# Nanobody mutations against an ASPP2-like RA domain

A phenylalanine on a helix, beside an aspartate and a glutamate, distinguishes this site on the apoptosis-stimulating of p53 protein 2-like RA domain-containing protein.

Target sequence: MLNFDCRSMILTVYLSDGEQALTEVPITPETSCRDVVEFCKEPGESGCHLAEVWRGNERAIPFEHMMYEHLQKWGPRKQEVKFFLRHEDSPTESSDQGGCNSNPFAVCN

Starting nanobody: QLQLVESGGGLVQAGGSMRLSCAASRNIGNYRVGWHRQAPGKQRELVAKILKSMIQYADSVKGRFTISRDNTKNTVYLQMNSLKVEDTAVYYCAADDREEDEWYWGQGTQVTVSS

The predicted pose of the binder on its target:
């Protein structure tokens, strides 16, 4: 067996908006977005999701997506994409318009 | 309800090795399990965590510590090698069941590394 098919990648996940904290997560073709979220969140946190940000555009990644394939789809642009662990206060339909700041009592819905 | 019990702590000379155990009261194979530590006067910090195939270490312990699990014994281990005085802390095991907002800490075990 001469094939070193080590199908894993390192996904960098930022744990705060300021990019001050990060974790590097090894992912395989069998690692779902949900697995990454559950791995990265702090004990007792709820309502977390993984977001990708490219050139100011933020999108939530569906929990059922396989992250290895997801990163491959970004290809060379994965160097420009940042992945953030977000807490669930984000309105599901607010991705196009960021009319609310990070005020903990603000609800954009 | 999940109960976690740490064991294996104690006094060890710098350069030595020690293995901590976190025994769970039931199967934790699908849980995220982590070791944290808190030194006197310091904030608690993550040392290592494991969920399925995913393992992460703090930079300060990479290459010296190894987290592992034995699902037949419902136990997660932290093998600590090349211990330094800076590793002195109370070590806590934590496990997060994947059923919303429930997670558990053990009582902690003291690790003291003498020079």

All structures and binding changes here come from computation, not laboratory measurement. Numbering is sequential along each chain, without an antibody scheme, and residues belong to the binder unless marked as the target's.

## Design 1: p.Gln56Lys and p.Arg98His

Gln56 lies in CDR2 and Arg98 in CDR3. Their contacts are unknown because the starting nanobody cannot be placed reliably. This variant's engagement with the target likely remains steady. Its placement is also uncertain, and the start remains the running best.

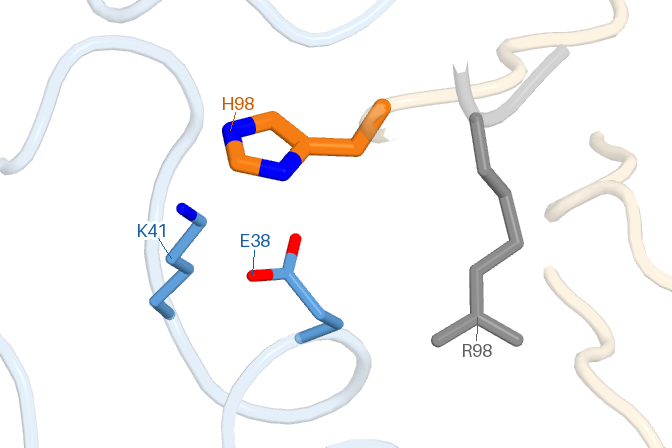
Overlay of p.Arg98His near target Glu38 and Lys41, with the old side chain gray, the new orange and target residues blue. The close-ups each come from a single predicted structure, whose polar contacts are dashed; the text follows the consensus of the predictions, so the two can differ.

## Design 2: p.Lys49Trp

CDR2's Lys49, with no established partner, becomes a bulky aromatic. The mutant should bind less avidly than the running best. No dependable contacts explain the loss.

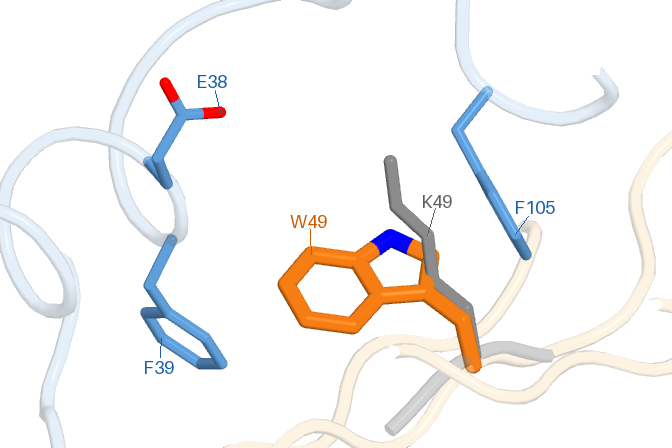
Overlay of p.Lys49Trp near target Glu38, Phe39 and Phe105.

## Design 3: p.Arg32Gln and p.Met54Ile

CDR1's Arg32 loses its charge and CDR2's Met54 becomes branched; neither has known contacts. Put simply, the pair is predicted to make the binder stick less tightly. The pose stays unresolved, and this design alone cannot separate the mutations.

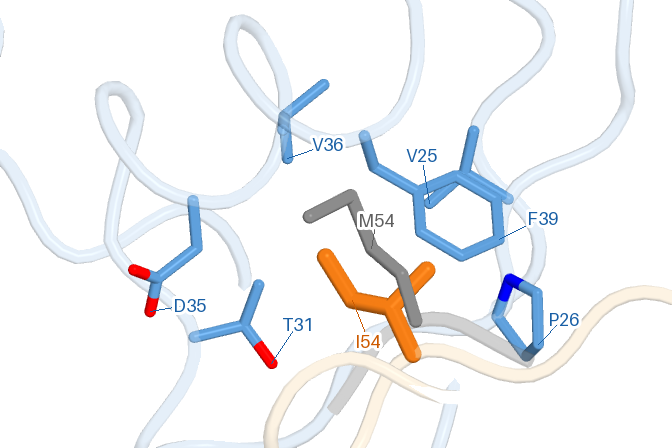
Overlay of p.Met54Ile near target Val25, Val36 and Phe39.

## Design 4: p.Arg32Gln

Arg32, still without known partners, now changes alone. The binder's predicted hold tightens, making this the running best. A credible pose appears, with Gln32 against target Phe105; a shorter, neutral side chain may fit more easily. The comparison also implicates Ile54 in design 3's loss.

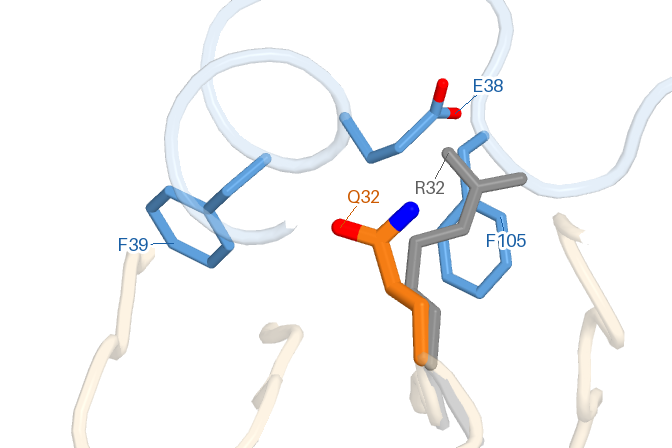
Overlay of p.Arg32Gln near target Glu38, Phe39 and Phe105.

## Design 5: p.Leu51Phe and p.Ser53Glu

In CDR2, Leu51 rests against target Asp35 and Phe39, while Ser53 hydrogen-bonds to the backbone of target Pro26. This variant's engagement likely fades. Its pose becomes uncertain, perhaps through crowding by the ring or added negative charge near an acidic surface.

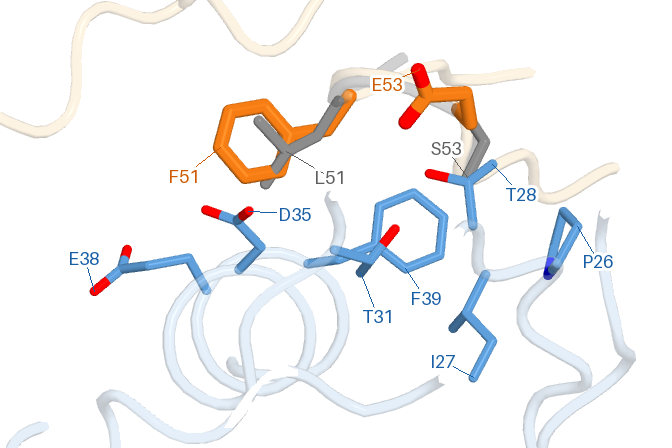
Close-up of p.Leu51Phe and p.Ser53Glu with target Pro26, Asp35 and Phe39.

## Design 6: p.Met54Asp

Met54, nestled among target Val25, Asp35, Val36 and Phe39, becomes a short acid. The mutant should bind far less avidly than the running best. No reliable pose survives, plausibly because burying a carboxylate in a largely nonpolar pocket, beside another acid, is costly.

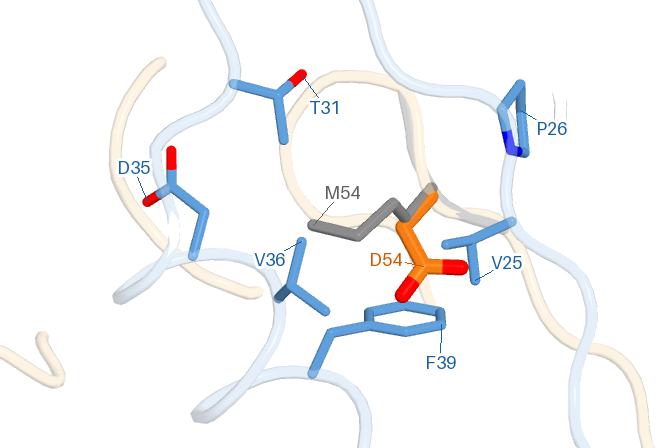
Overlay of p.Met54Asp near target Val25, Asp35, Val36 and Phe39.

## Design 7: p.Met54His

Histidine replaces methionine in the same pocket. The binder is expected to stick far less tightly, and its placement is again unclear. The isoleucine, aspartate and histidine results together suggest a need for a flexible, unbranched, nonpolar chain.

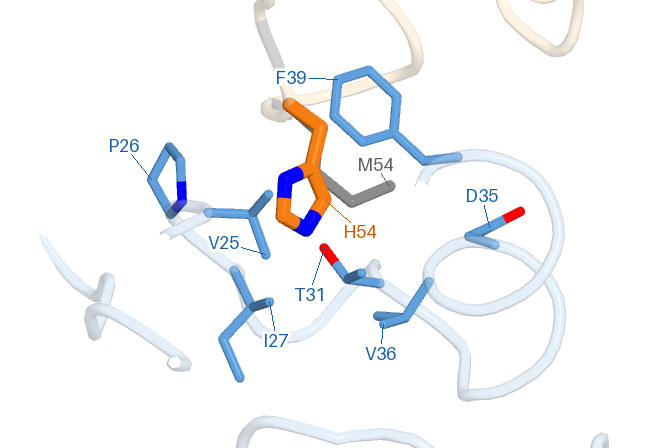
Overlay of p.Met54His near target Val25, Val36 and Phe39.

## Design 8: p.Glu102Arg and p.Trp103Phe

In CDR3, Glu102 has no lasting partner. Trp103 lies along target Ser102, Asn103 and Pro104, hydrogen-bonding to that serine's backbone. With both mutations, the modelled hold tightens, and they carry forward. Phe103 loses the hydrogen bond and meets target Asn103 and Phe105, while Arg102 stays free. Aromatic packing or a better charge match to the acidic target could be responsible.

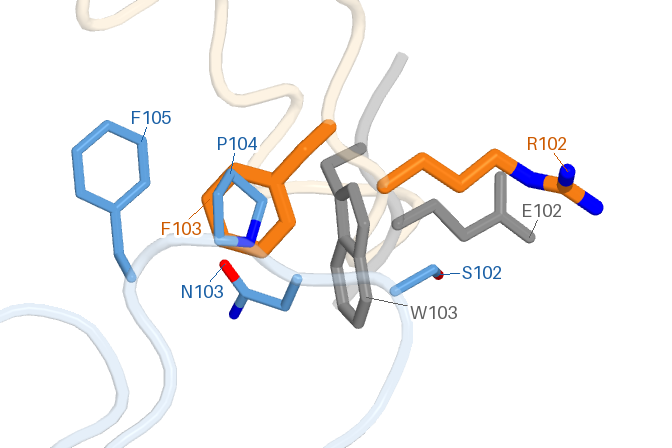
Close-up of p.Trp103Phe and p.Glu102Arg with target Ser102, Asn103, Pro104 and Phe105.

## Design 9: p.Ser53His and p.Asp96Leu

Ser53 bonds to the backbone of target Pro26, and CDR3's Asp96 sits near the like-charged target Glu38. This variant's engagement likely fades. His53 leans on target Thr28 without that bond, and target Glu38 is grazed by Leu96 and newly contacted by Leu51. Losing the hydrogen bond may outweigh any relief from repulsion.

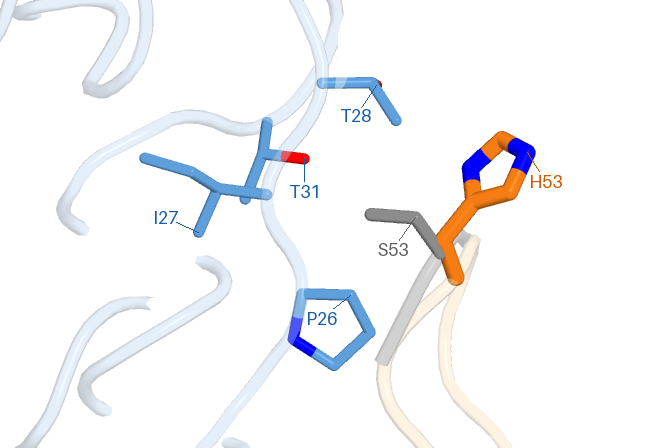
Close-up of p.Ser53His with target Pro26 and Thr28.

## Design 10: p.Gln32Lys, p.Lys49Arg and p.Ser53Arg

Gln32 brushes target Glu38 and Phe39, while Lys49 and Ser53 bond to the target backbone at Phe39 and Pro26, respectively. The mutant should bind far less avidly than the running best. It has no trustworthy pose. Arginine may be too large for the serine's place, but no mutation is isolated.

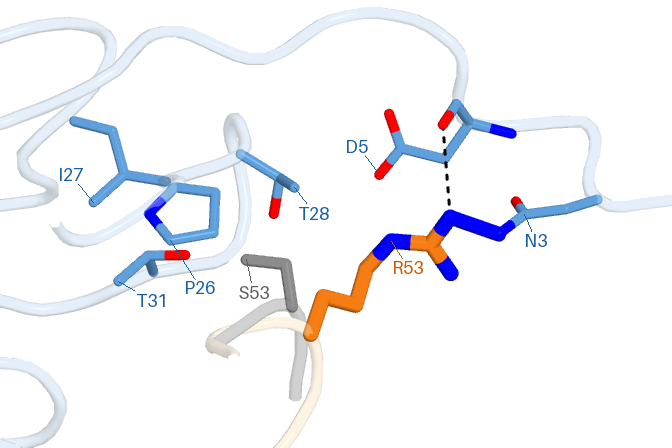
Close-up of p.Ser53Arg with target Asp5, Pro26 and Thr28.

## Design 11: p.Gln32Ile, p.Lys49Arg and p.Gln56Ser

All three residues meet target Phe39: Gln32 lightly, Gln56 through packing, and Lys49 through packing and a backbone hydrogen bond. Put simply, the mutations are predicted to make the binder stick more tightly, giving a new running best. Arg49 and Ser56 keep their predecessors' contacts, and Ile32 only skims target Glu38, so the contacts leave the gain unexplained.

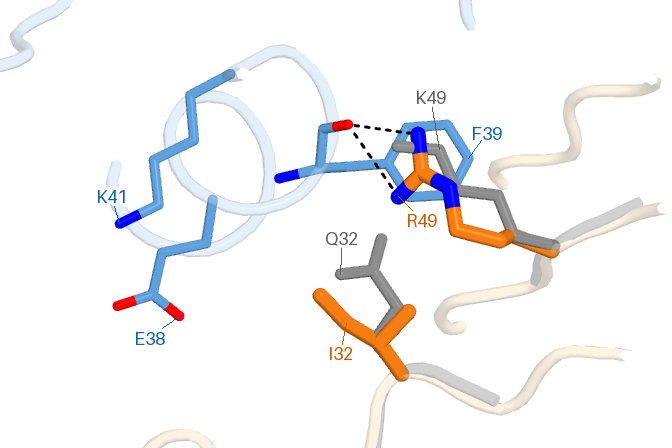
Close-up of p.Lys49Arg and p.Gln32Ile with target Glu38, Phe39 and Lys41.

## Design 12: p.Arg49Lys and p.Ser56Gln

Arg49 and Ser56, both against target Phe39, revert to the original residues. The computed hold tightens, and this becomes the running best. Both positions keep the same contacts, which offer no explanation. However, this design differs from design 8 only by Ile32, so isoleucine earns the credit over glutamine, perhaps because it better suits the neighboring aromatic ring.

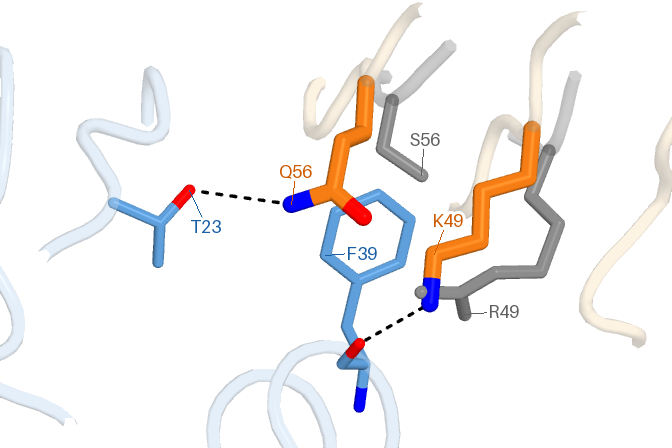
Close-up of p.Arg49Lys and p.Ser56Gln with target Thr23 and Phe39.

## Design 13: p.Ser53His and p.Asp96Leu

This pair returns with Ile32 present. Ser53 still bonds to target Pro26, but Asp96 now lacks a consistent partner. Engagement likely fades sharply. His53 again trades the bond for contact with target Thr28, Leu96 finds no partner, and Phe103 reaches target Pro43. The lost hydrogen bond is the likeliest cause.

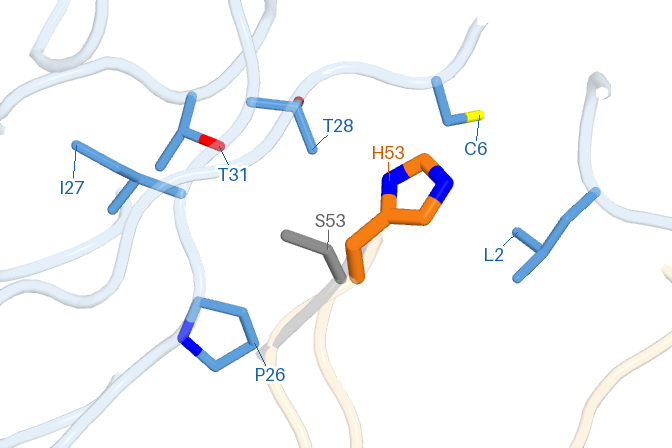
Close-up of p.Ser53His with target Leu2, Pro26 and Thr28.

## Design 14: p.Gly29Ala and p.Asp96Leu

Neither CDR1's Gly29 nor Asp96 touches the target consistently. The mutant should bind about as well as the running best, which is retained. Neither replacement gains a partner, though Arg98 settles against target Asp35. Tolerance of Leu96 here points toward His53 as the liability in design 13.

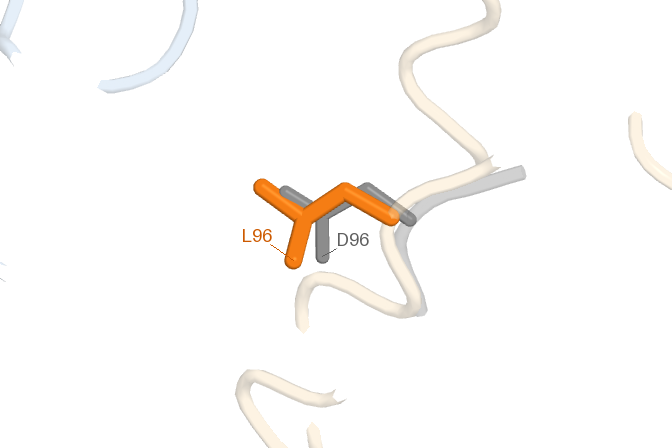
Close-up of p.Asp96Leu, with no target residue near enough to draw.

## Design 15: p.Gly29Ala

Gly29, without a stable contact, changes alone. The binder is expected to stick much as before, and the mutation is not kept. Ala29 also lacks a partner, so its methyl group probably has little to act on.

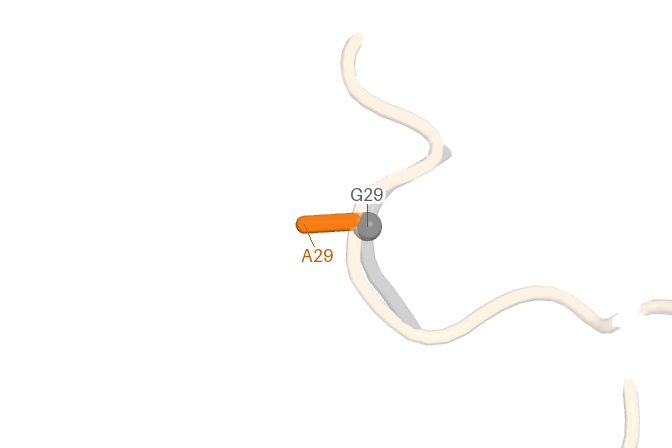
Overlay of p.Gly29Ala, with no target residue near enough to draw.

## Design 16: p.Ile32Gln, p.Asp96Leu and p.Glu100Thr

Ile32 rests on target Phe39, while CDR3's Asp96 and Glu100 make no persistent contacts. With these mutations, the predicted hold loosens greatly. Gln32 and Leu96 meet target Phe105, and the binder's Phe103 and Trp105 reach target Pro104. Losing Ile32 probably contributes, given design 12, although Thr100 is never tested separately.

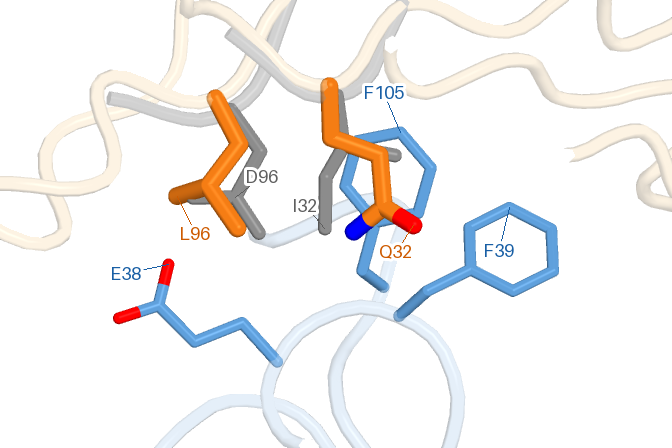
Overlay of p.Ile32Gln and p.Asp96Leu near target Glu38, Phe39 and Phe105.

## The resulting nanobody: p.Arg32Ile, p.Glu102Arg and p.Trp103Phe

Design 12 is the overall best and is predicted to bind far better than the start, although confidence in its interface is only moderate.

Final sequence: QLQLVESGGGLVQAGGSMRLSCAASRNIGNYIVGWHRQAPGKQRELVAKILKSMIQYADSVKGRFTISRDNTKNTVYLQMNSLKVEDTAVYYCAADDREEDRFYWGQGTQVTVSS

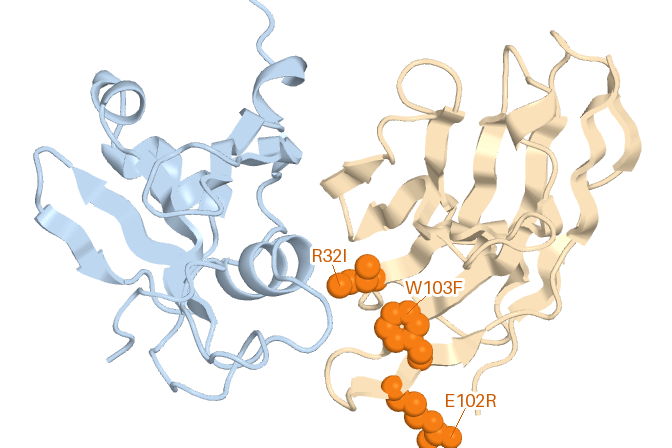
The whole final complex, with the target pale blue, the binder pale orange and side chains that differ from the start as orange spheres.

## What this target wants from a binder

The predictions favor an interface carried by CDR2 and centered on target Phe39, which Ile32, Lys49, Leu51, Met54 and Gln56 surround. They favor nonpolar isoleucine at 32, flexible methionine at 54 against target Val25 and Val36, and a small hydrogen-bonding serine at 53 for the backbone of target Pro26. Lys49, which bonds to the backbone of target Phe39, and Gln56 are together preferred to arginine and serine.

Positive side chains complement the target's acids in the model. Lys52 forms a salt bridge with target Asp35 and bonds to the backbone of target Glu30, while Arg98 pairs with target Asp35 and Glu38. Neither is mutated in this pose. Arg102 and Phe103 are favored as a pair, though neither is among the final contacts.

The predictions argue against isoleucine, aspartate or histidine at 54, tryptophan at 49 and arginine at 32. Larger residues at 53 also fare poorly in every combination tried, though always alongside other mutations.